# Fitting a helical minibinder to an archaeal DUF86 protein

The landmark of this site is a phenylalanine that projects from a target helix and meets both helices of the binder. The target is a DUF86 domain-containing protein from Archaea, and the binder is a minibinder of 63 residues. Every structure and outcome here is a computed prediction, untested by experiment.

Target sequence: MNLKDLIREVIERGIYYEGAIILKSLAEKLHDIEKGEGDCGIIEAFEIGLLLGSLRNHLFYDEYIKLENLVLDSIEKCLLRKK

Starting binder: MSAEEVAEILKTFKAAKVFADALAAVRYRGRGLTDEQRAEILRNLERRLEEIKREVVEALRRQ

Computed backbone of the complex, before any changes:
């Protein structure tokens, strides 16, 4: 499952406005990384972690674990490109 | 990028995630707390978050 499909499913089942804003912010950061315009240094990793952790209350456990794995995959891919 | 730098980045991500989860748990679920106790704990956690942010910036400057 990719990030777009996960976000669509979460929005369609219903999520509070606050959670939708946080999810959108996280998605934008991951999109920037994917485009090669984002950074995956220590400050960006800190900010991404804060956004993901803030979503725990807004997601079902299985959705949260899926999102966490997608986030980790994005960070790891970014770090490999910087080698 | 060294293995130490990669480890520090991943450690920082995980620490921030855990901390944000704790803040949310107190803010929205605060079981067994009065409103006053919850507000005090949230202020302390937010202050601690700002301290951690400063520590991260300082660590970057030393590299």
């Amino acid at each position: 499952m990719n990030l777009k499909d996960l976000i669509r499913e979460v929005i369609e089942r219903g999520i509070y406005y606050e959670g939708a804003i946080i999810l959108k912010s996280l998605a934008e950061k991951l999109h920037d990384i994917e485009k090669g315009e984002g950074d995956c240094g220590i400050i960006e990793a800190f900010e991404i972690g804060l956004l993901l952790g803030s979503l725990r209350n807004h997601l079902f456990y299985d959705e949260y674990i899926k999102l966490e794995n997608l986030v980790l995959d994005s960070i790891e891919k970014c770090l490999l490109r910087k080698k | 990028m060294s293995a130490e730098e990669v480890a520090e980045i991943l450690k920082t991500f995980k620490a921030a995630k855990v901390f944000a989860d704790a803040l949310a748990a107190v803010r929205y679920r605060g079981r067994g707390l009065t409103d006053e106790q919850r507000a005090e704990i949230l202020r302390n956690l937010e202050r601690r978050l700002e301290e951690i942010k400063r520590e991260v910036v300082e660590a970057l400057r030393r590299q």

That phenylalanine, target F46, lies among binder residues T12, A16, L49, I52 and K53. Beside it, the binder's first helix crosses target G49 and G53, while the second helix reaches target I42 and I43. Each design below is made from the running best, initially the starting binder. Replacements are always in the binder, and the residues they touch are the target's.

## Design 1: A16S + A20L

Both alanines sit on the first helix, A16 against target F46, G49 and L50, and A20 against L50 and G53. Predicted affinity falls, and the binder can no longer be placed reliably. Glycines let helices approach closely, so leucine may be too bulky over G53, although serine's hydroxyl could also suit its nonpolar surroundings poorly.

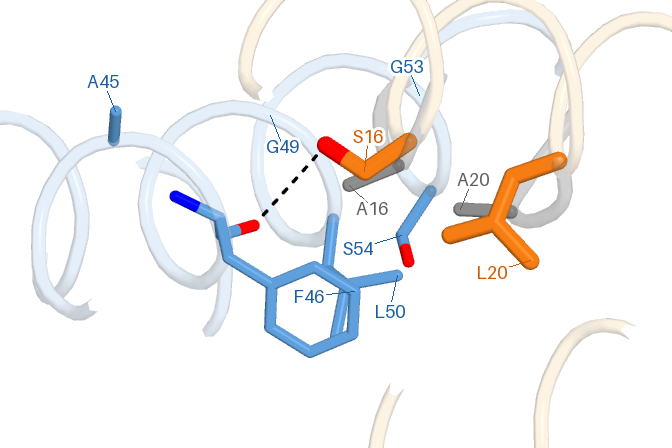
A16S + A20L near target F46, G49, L50 and G53, with old side chains gray, new ones orange and target residues blue. These views use one predicted model apiece and draw its polar contacts as dashes; a bond that most other predictions lack is treated as absent in the text.

## Design 2: L10I + A16N

L10 rests on target L79, and A16 occupies the spot beside F46 and G49. The modelled interface deteriorates, leaving no dependable pose. I suspect the asparagine, whose amide would find few hydrogen-bond partners there, but the branched isoleucine may contribute.

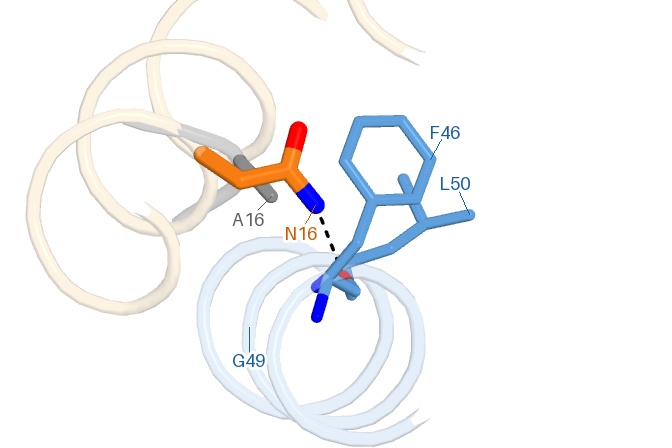
A16N beside target F46, G49 and L50.

## Design 3: M1Q + L10I + A20I + R29D

M1, in the terminal loop, touches target L79 and K82. L10 shares L79, A20 covers L50 and G53, and R29 hydrogen-bonds to N57. Together the replacements lower predicted affinity and make the docking uncertain. Crowding at position 20 is again plausible, as is aspartate being too short to reach N57.

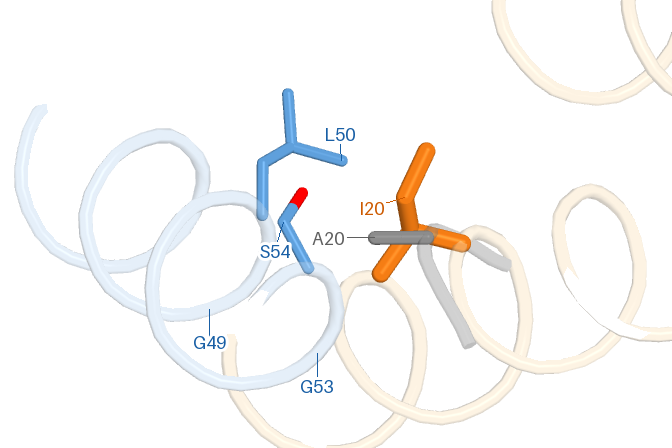
A20I with target G49, L50, G53 and S54.

## Design 4: A20G

This removes the methyl group lying against target L50 and G53. Predicted affinity is essentially unchanged, and the starting binder stays the running best. Glycine only grazes L50, G53 and S54. Binder A24 gains contact with S54 and V57 with I43, while A16 loses L50 and I52 loses F46. These shifts may cancel, and the methyl appears dispensable.

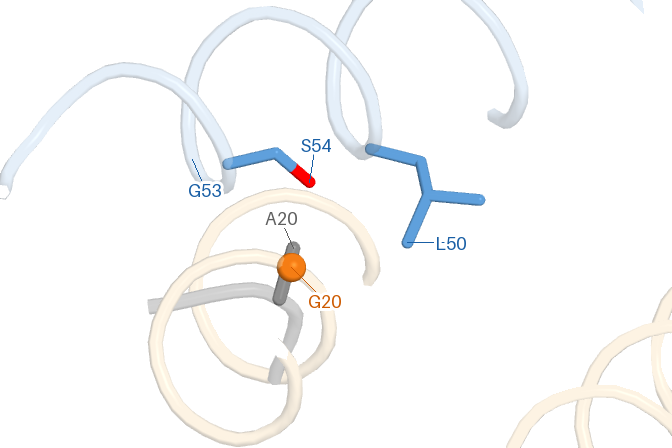
A20G opposite target L50, G53 and S54.

## Design 5: D21E + I52S

D21 leans on target R56, and I52, on the second helix, on F46. The modelled interface is about as good as before, and neither replacement is kept. The longer glutamate touches G53 and R56 and hydrogen-bonds to Y64, whereas serine hardly reaches F46. Binder M1 also loses K82, and L10 loses L79. A polar gain may be offsetting lost packing.

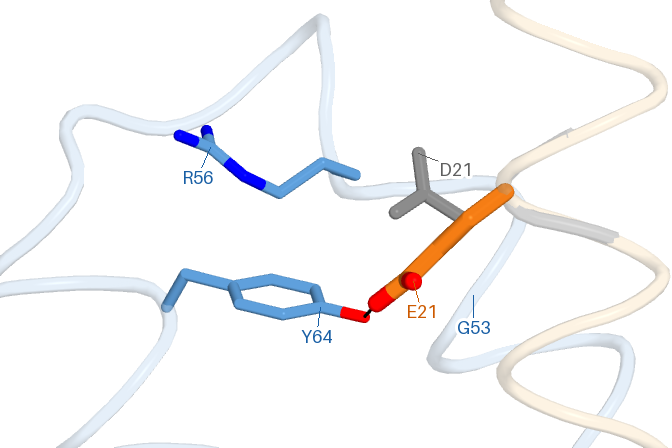
D21E with target G53, R56 and Y64.

## Design 6: E8V + A16E

E8 lies along target I42, and A16 faces F46, G49 and L50. Predicted affinity drops, with no trustworthy arrangement of the chains. Burying a carboxylate where a methyl sat is costly, so glutamate is the likelier cause, though the valine is not tested separately.

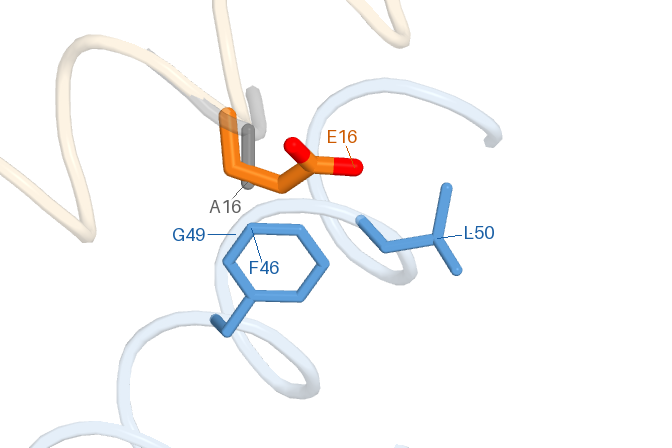
A16E facing target F46, G49 and L50.

## Design 7: I9Y + K17N + A20I + D21H

Along the first helix, I9 contacts target G41, I42 and L79, while K17 lies across G49 and L52 and forms a salt bridge with E68. A20 meets L50 and G53, and D21 meets R56. The modelled interface worsens, and its contacts become unreadable. Asparagine cannot preserve the salt bridge, and added bulk at positions 9 and 20 may hold the helix away.

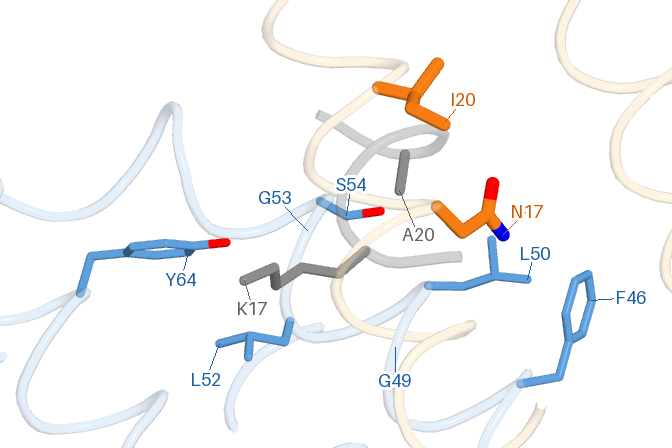
K17N + A20I laid onto the earlier design's pose, near target G49, L50, L52 and G53.

## Design 8: I9F + F13I + A20W + R29T

F13 fills a hydrophobic pocket lined by target A45, I48, G49, L52, V71, L72 and I75. I9 touches G41, I42 and L79, A20 touches L50 and G53, and R29 bonds to N57. Predicted affinity falls, and no clear pose emerges. Isoleucine probably underfills the pocket while tryptophan crowds G53, but the effects cannot be separated.

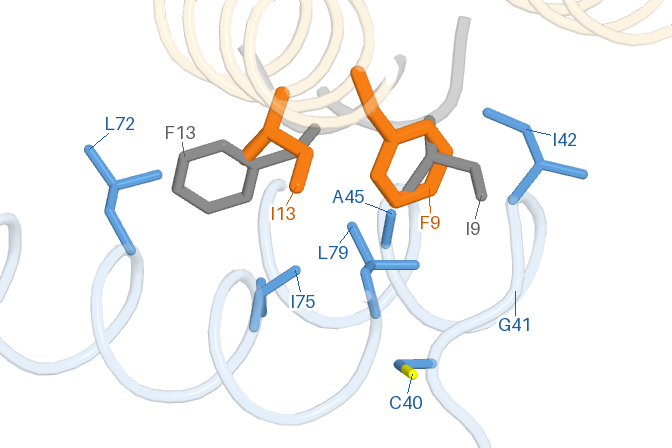
F13I + I9F among target G41, I42, A45, L72, I75 and L79.

## Design 9: F13D + I52F

F13 occupies the hydrophobic pocket, and I52 flanks target F46. With both replaced, the modelled interface deteriorates and the binder's placement is uncertain. Aspartate would bring a charge into the pocket while leaving much of it empty, which seems explanation enough, although the new ring at position 52 might also clash.

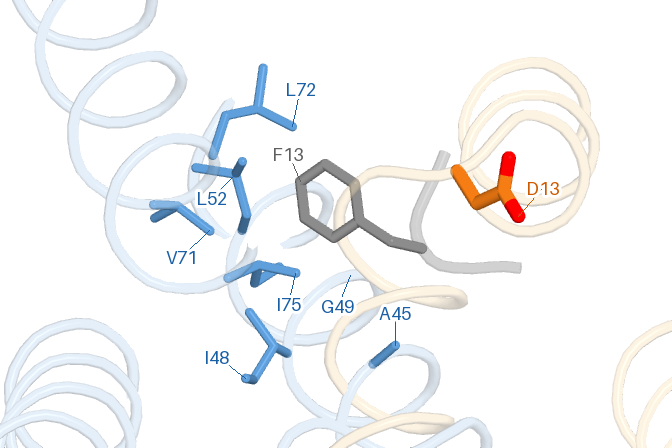
F13D laid onto the earlier design's pose, among target A45, I48, L52, V71, L72 and I75.

## Design 10: I9Q + L10H

These neighbours both cover target L79, with I9 also reaching G41 and I42. Predicted affinity declines, without a reliable pose to inspect. The patch is largely nonpolar, so more polar side chains presumably gain too little from it to repay shedding their water.

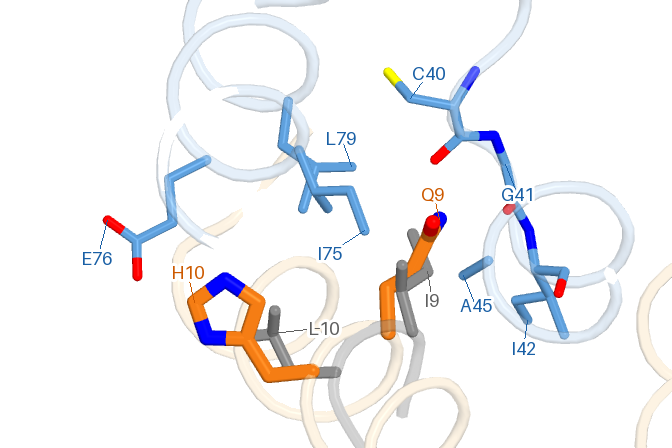
I9Q + L10H near target G41, I42, I75 and L79.

## Design 11: A15E + A25S

Neither of these first-helix alanines has a steady contact with the target. Predicted affinity rises, and the pair is carried forward in a new running best. E15 still has no regular partner, S25 just brushes target N57, and binder L49 loses its contact with F46. The contacts do not explain this gain.

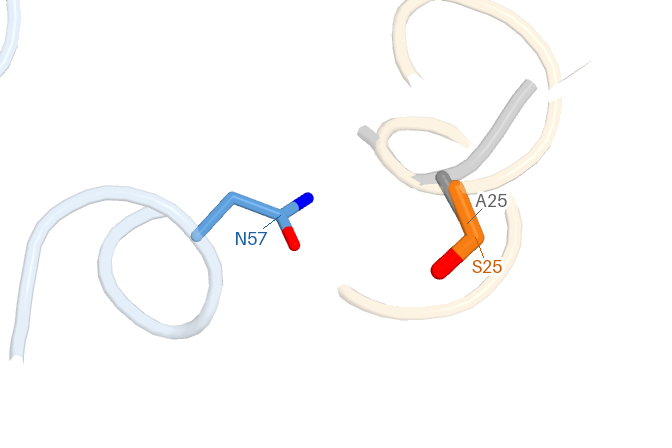
A25S beside target N57.

## Design 12: V56A

In the running best, V56 on the second helix presses against target I43 and F46. The modelled interface improves greatly, and the replacement is kept. A56 now sits on I42, binder L49 reaches F46 and L50, and D21 adds G53, although A16 gives up L50 and L60 loosens from I43.

Here a single replacement earns the credit. The smaller side chain probably lets the second helix settle better against the target, and alanine also favors a helix more than the β-branched valine does.

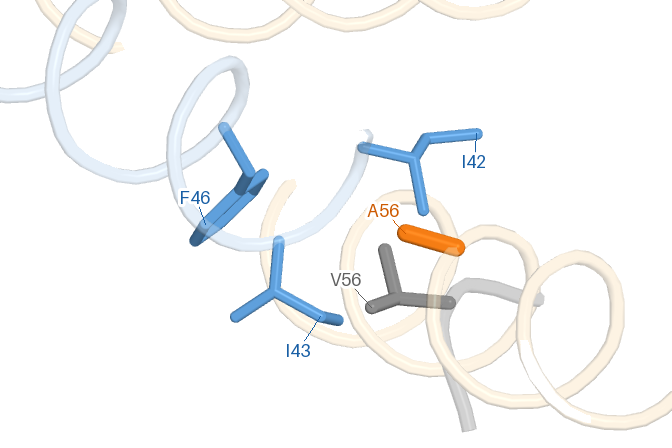
V56A with target I42, I43 and F46.

## Design 13: A16V + S25A + K53R + L60A

A16 touches target F46 and G49, and K53 lies on F46. S25 only skims N57, as L60 does I42 and I43. Predicted affinity holds roughly level, so the running best stands. V16 adds L50, A25 still skims N57, R53 keeps F46 and A60 settles on I43, but binder L49 loses F46 and L50. Position 16 apparently accepts a little more bulk when it is nonpolar.

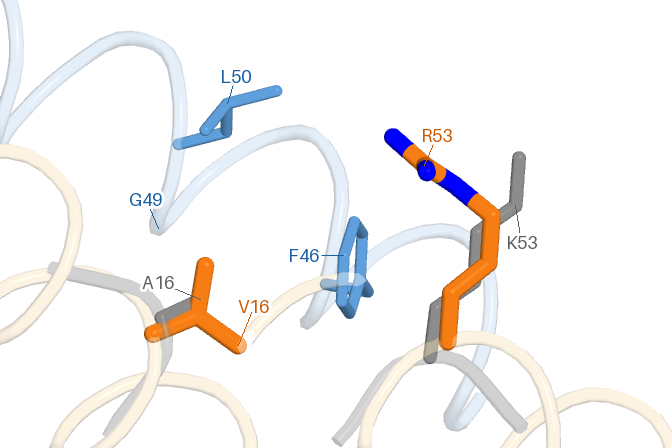
A16V + K53R around target F46, G49 and L50.

## Design 14: K14M

K14, on the first helix, has no consistent target partner. The replacement makes little difference to the modelled interface and is dropped. Methionine makes only glancing contact with target E68, probably too peripheral to bury useful surface.

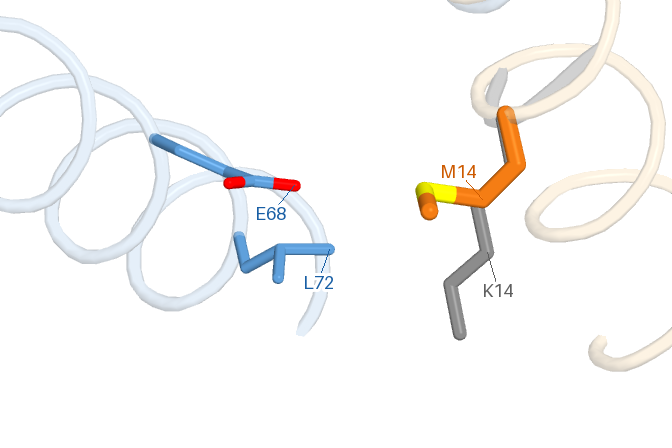
K14M near target E68 and L72.

## Design 15: A24G + K53R

The backbone of A24 hydrogen-bonds to target N57, and K53 rests on F46. Predicted affinity stays about the same, and the pair is not adopted. G24 retains only a faint contact with N57, while R53 still covers F46. That backbone bond seems to contribute little.

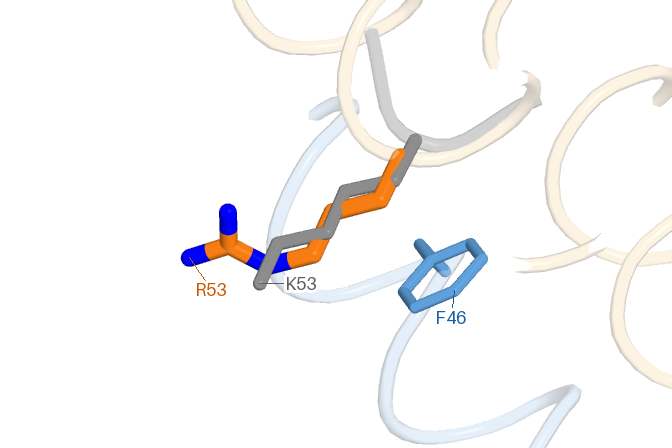
K53R beside target F46.

## Design 16: K53R

Now the lysine against target F46 is replaced alone. There is no appreciable change in predicted affinity, and lysine stays. Arginine makes the same contact, presumably because either residue can lay its aliphatic stem against the ring and leave its charge near water.

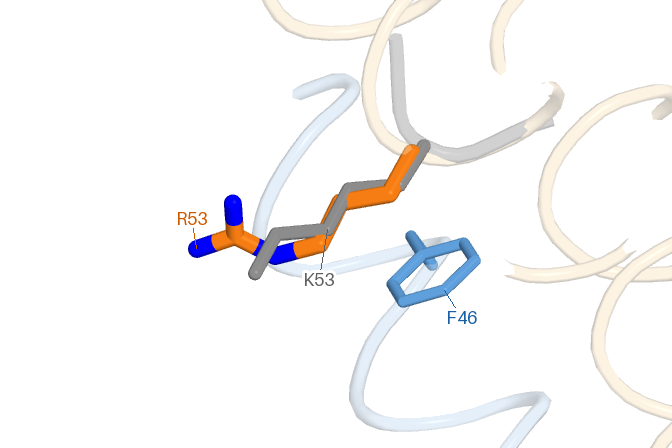
K53R and the ring of target F46.

## Design 17: I9L + F13S + R29K + V57A

I9 contacts target G41, I42 and L79, and F13 fills its pocket. In the running best, R29 has only slight contact with N57, as does V57 with I43. Predicted affinity falls sharply, and the pose becomes unreliable. Serine would leave the pocket almost vacant, making F13S my main suspect, though the milder replacements may add to the loss.

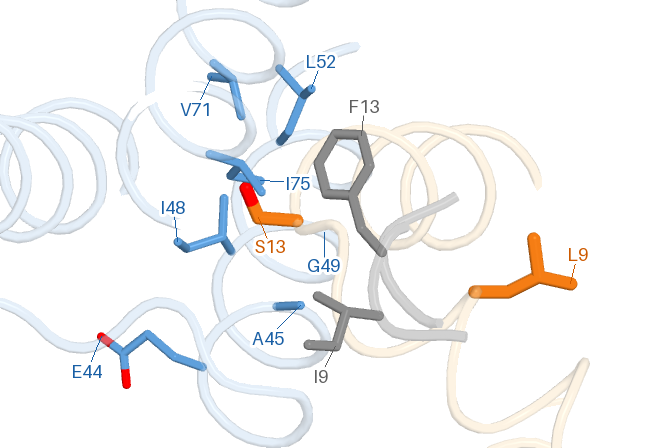
F13S + I9L laid onto the earlier design's pose, with target A45, I48, G49, L52, V71 and I75.

## Design 18: A24G + I52V + A59I + L60A

A24 makes its backbone bond to target N57, and I52 touches F46. Near the end of the second helix, A59 scarcely reaches I42, and L60 grazes I42 and I43. The modelled interface improves, making this the running best.

I59 now lies against I42 and A60 against I43, while V52 keeps F46. G24 only brushes N57, and binder E8 loses I42. Better hydrophobic cover of I42 by I59 is an attractive explanation, since A24G and L60A appeared earlier in neutral designs, but no replacement is isolated.

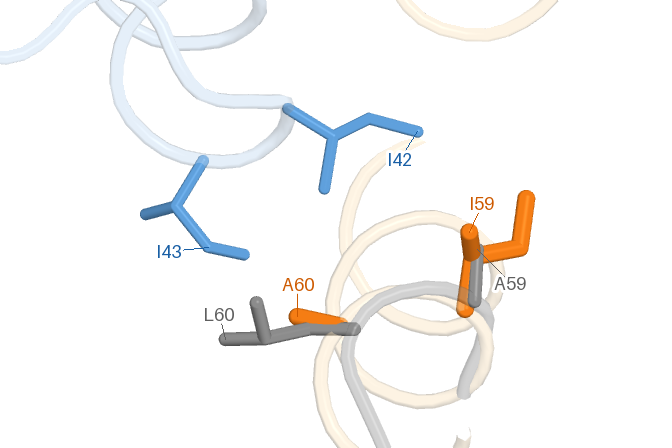
L60A + A59I beside target I42 and I43.

## Design 19: M1I + F13Y

M1 touches target L79 and K82, and F13 sits in the pocket that includes L52, V71 and L72. Predicted affinity is much the same, and neither replacement is retained. I1 shifts to K82 and K83, Y13 keeps the pocket contacts except L72, and binder Y28 loses its hydrogen bond to target E18. Preserving the aromatic ring probably makes the extra hydroxyl tolerable.

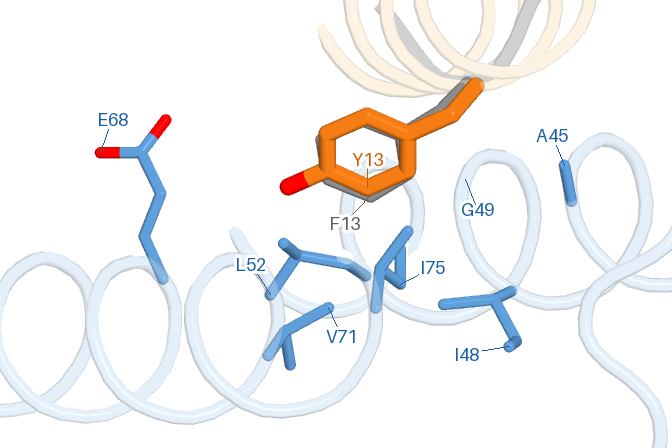
F13Y among target A45, I48, G49, L52, E68, V71 and I75.

## What this target wants from a binder

The overall best is design 18, which carries A15E + A24G + A25S + I52V + V56A + A59I + L60A. Its interface is modelled with confidence, and its predicted affinity is far above that of the starting binder.

Final binder: MSAEEVAEILKTFKEAKVFADALGSVRYRGRGLTDEQRAEILRNLERRLEEVKREAVEIARRQ

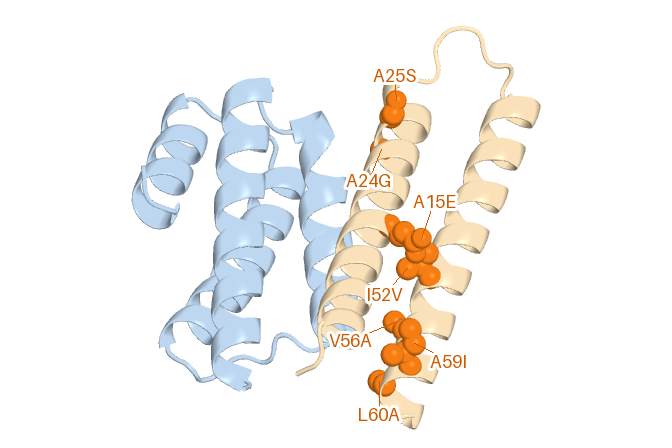
The whole final complex, with the target pale blue, the binder pale orange and side chains that differ from the start as orange spheres.

On the binder's first helix, the predictions favor an aromatic anchor at position 13, hydrophobic residues at 9 and 10 over target L79, a small nonpolar residue at 16, and alanine or glycine at 20 opposite target G53. Polar contacts border this core, with binder K17, Y28 and R29 meeting target E68, E18 and N57 respectively, though their individual worth is untested.

On the second helix, the predictions favor aliphatic surface around target F46, supplied by L49, isoleucine or valine at 52, and lysine or arginine at 53. Against target I42 and I43, alanine at 56 has the clearest support, and isoleucine at 59 with alanine at 60 belongs to a favorable combination.

The choices to avoid, all inferred from combined replacements, are removing the ring at 13, putting polar side chains at 9, 10 or 16, and adding bulk at 20. The modelled target prefers a binder that fills its hydrophobic pocket and keeps side chains small where the helices pass closest.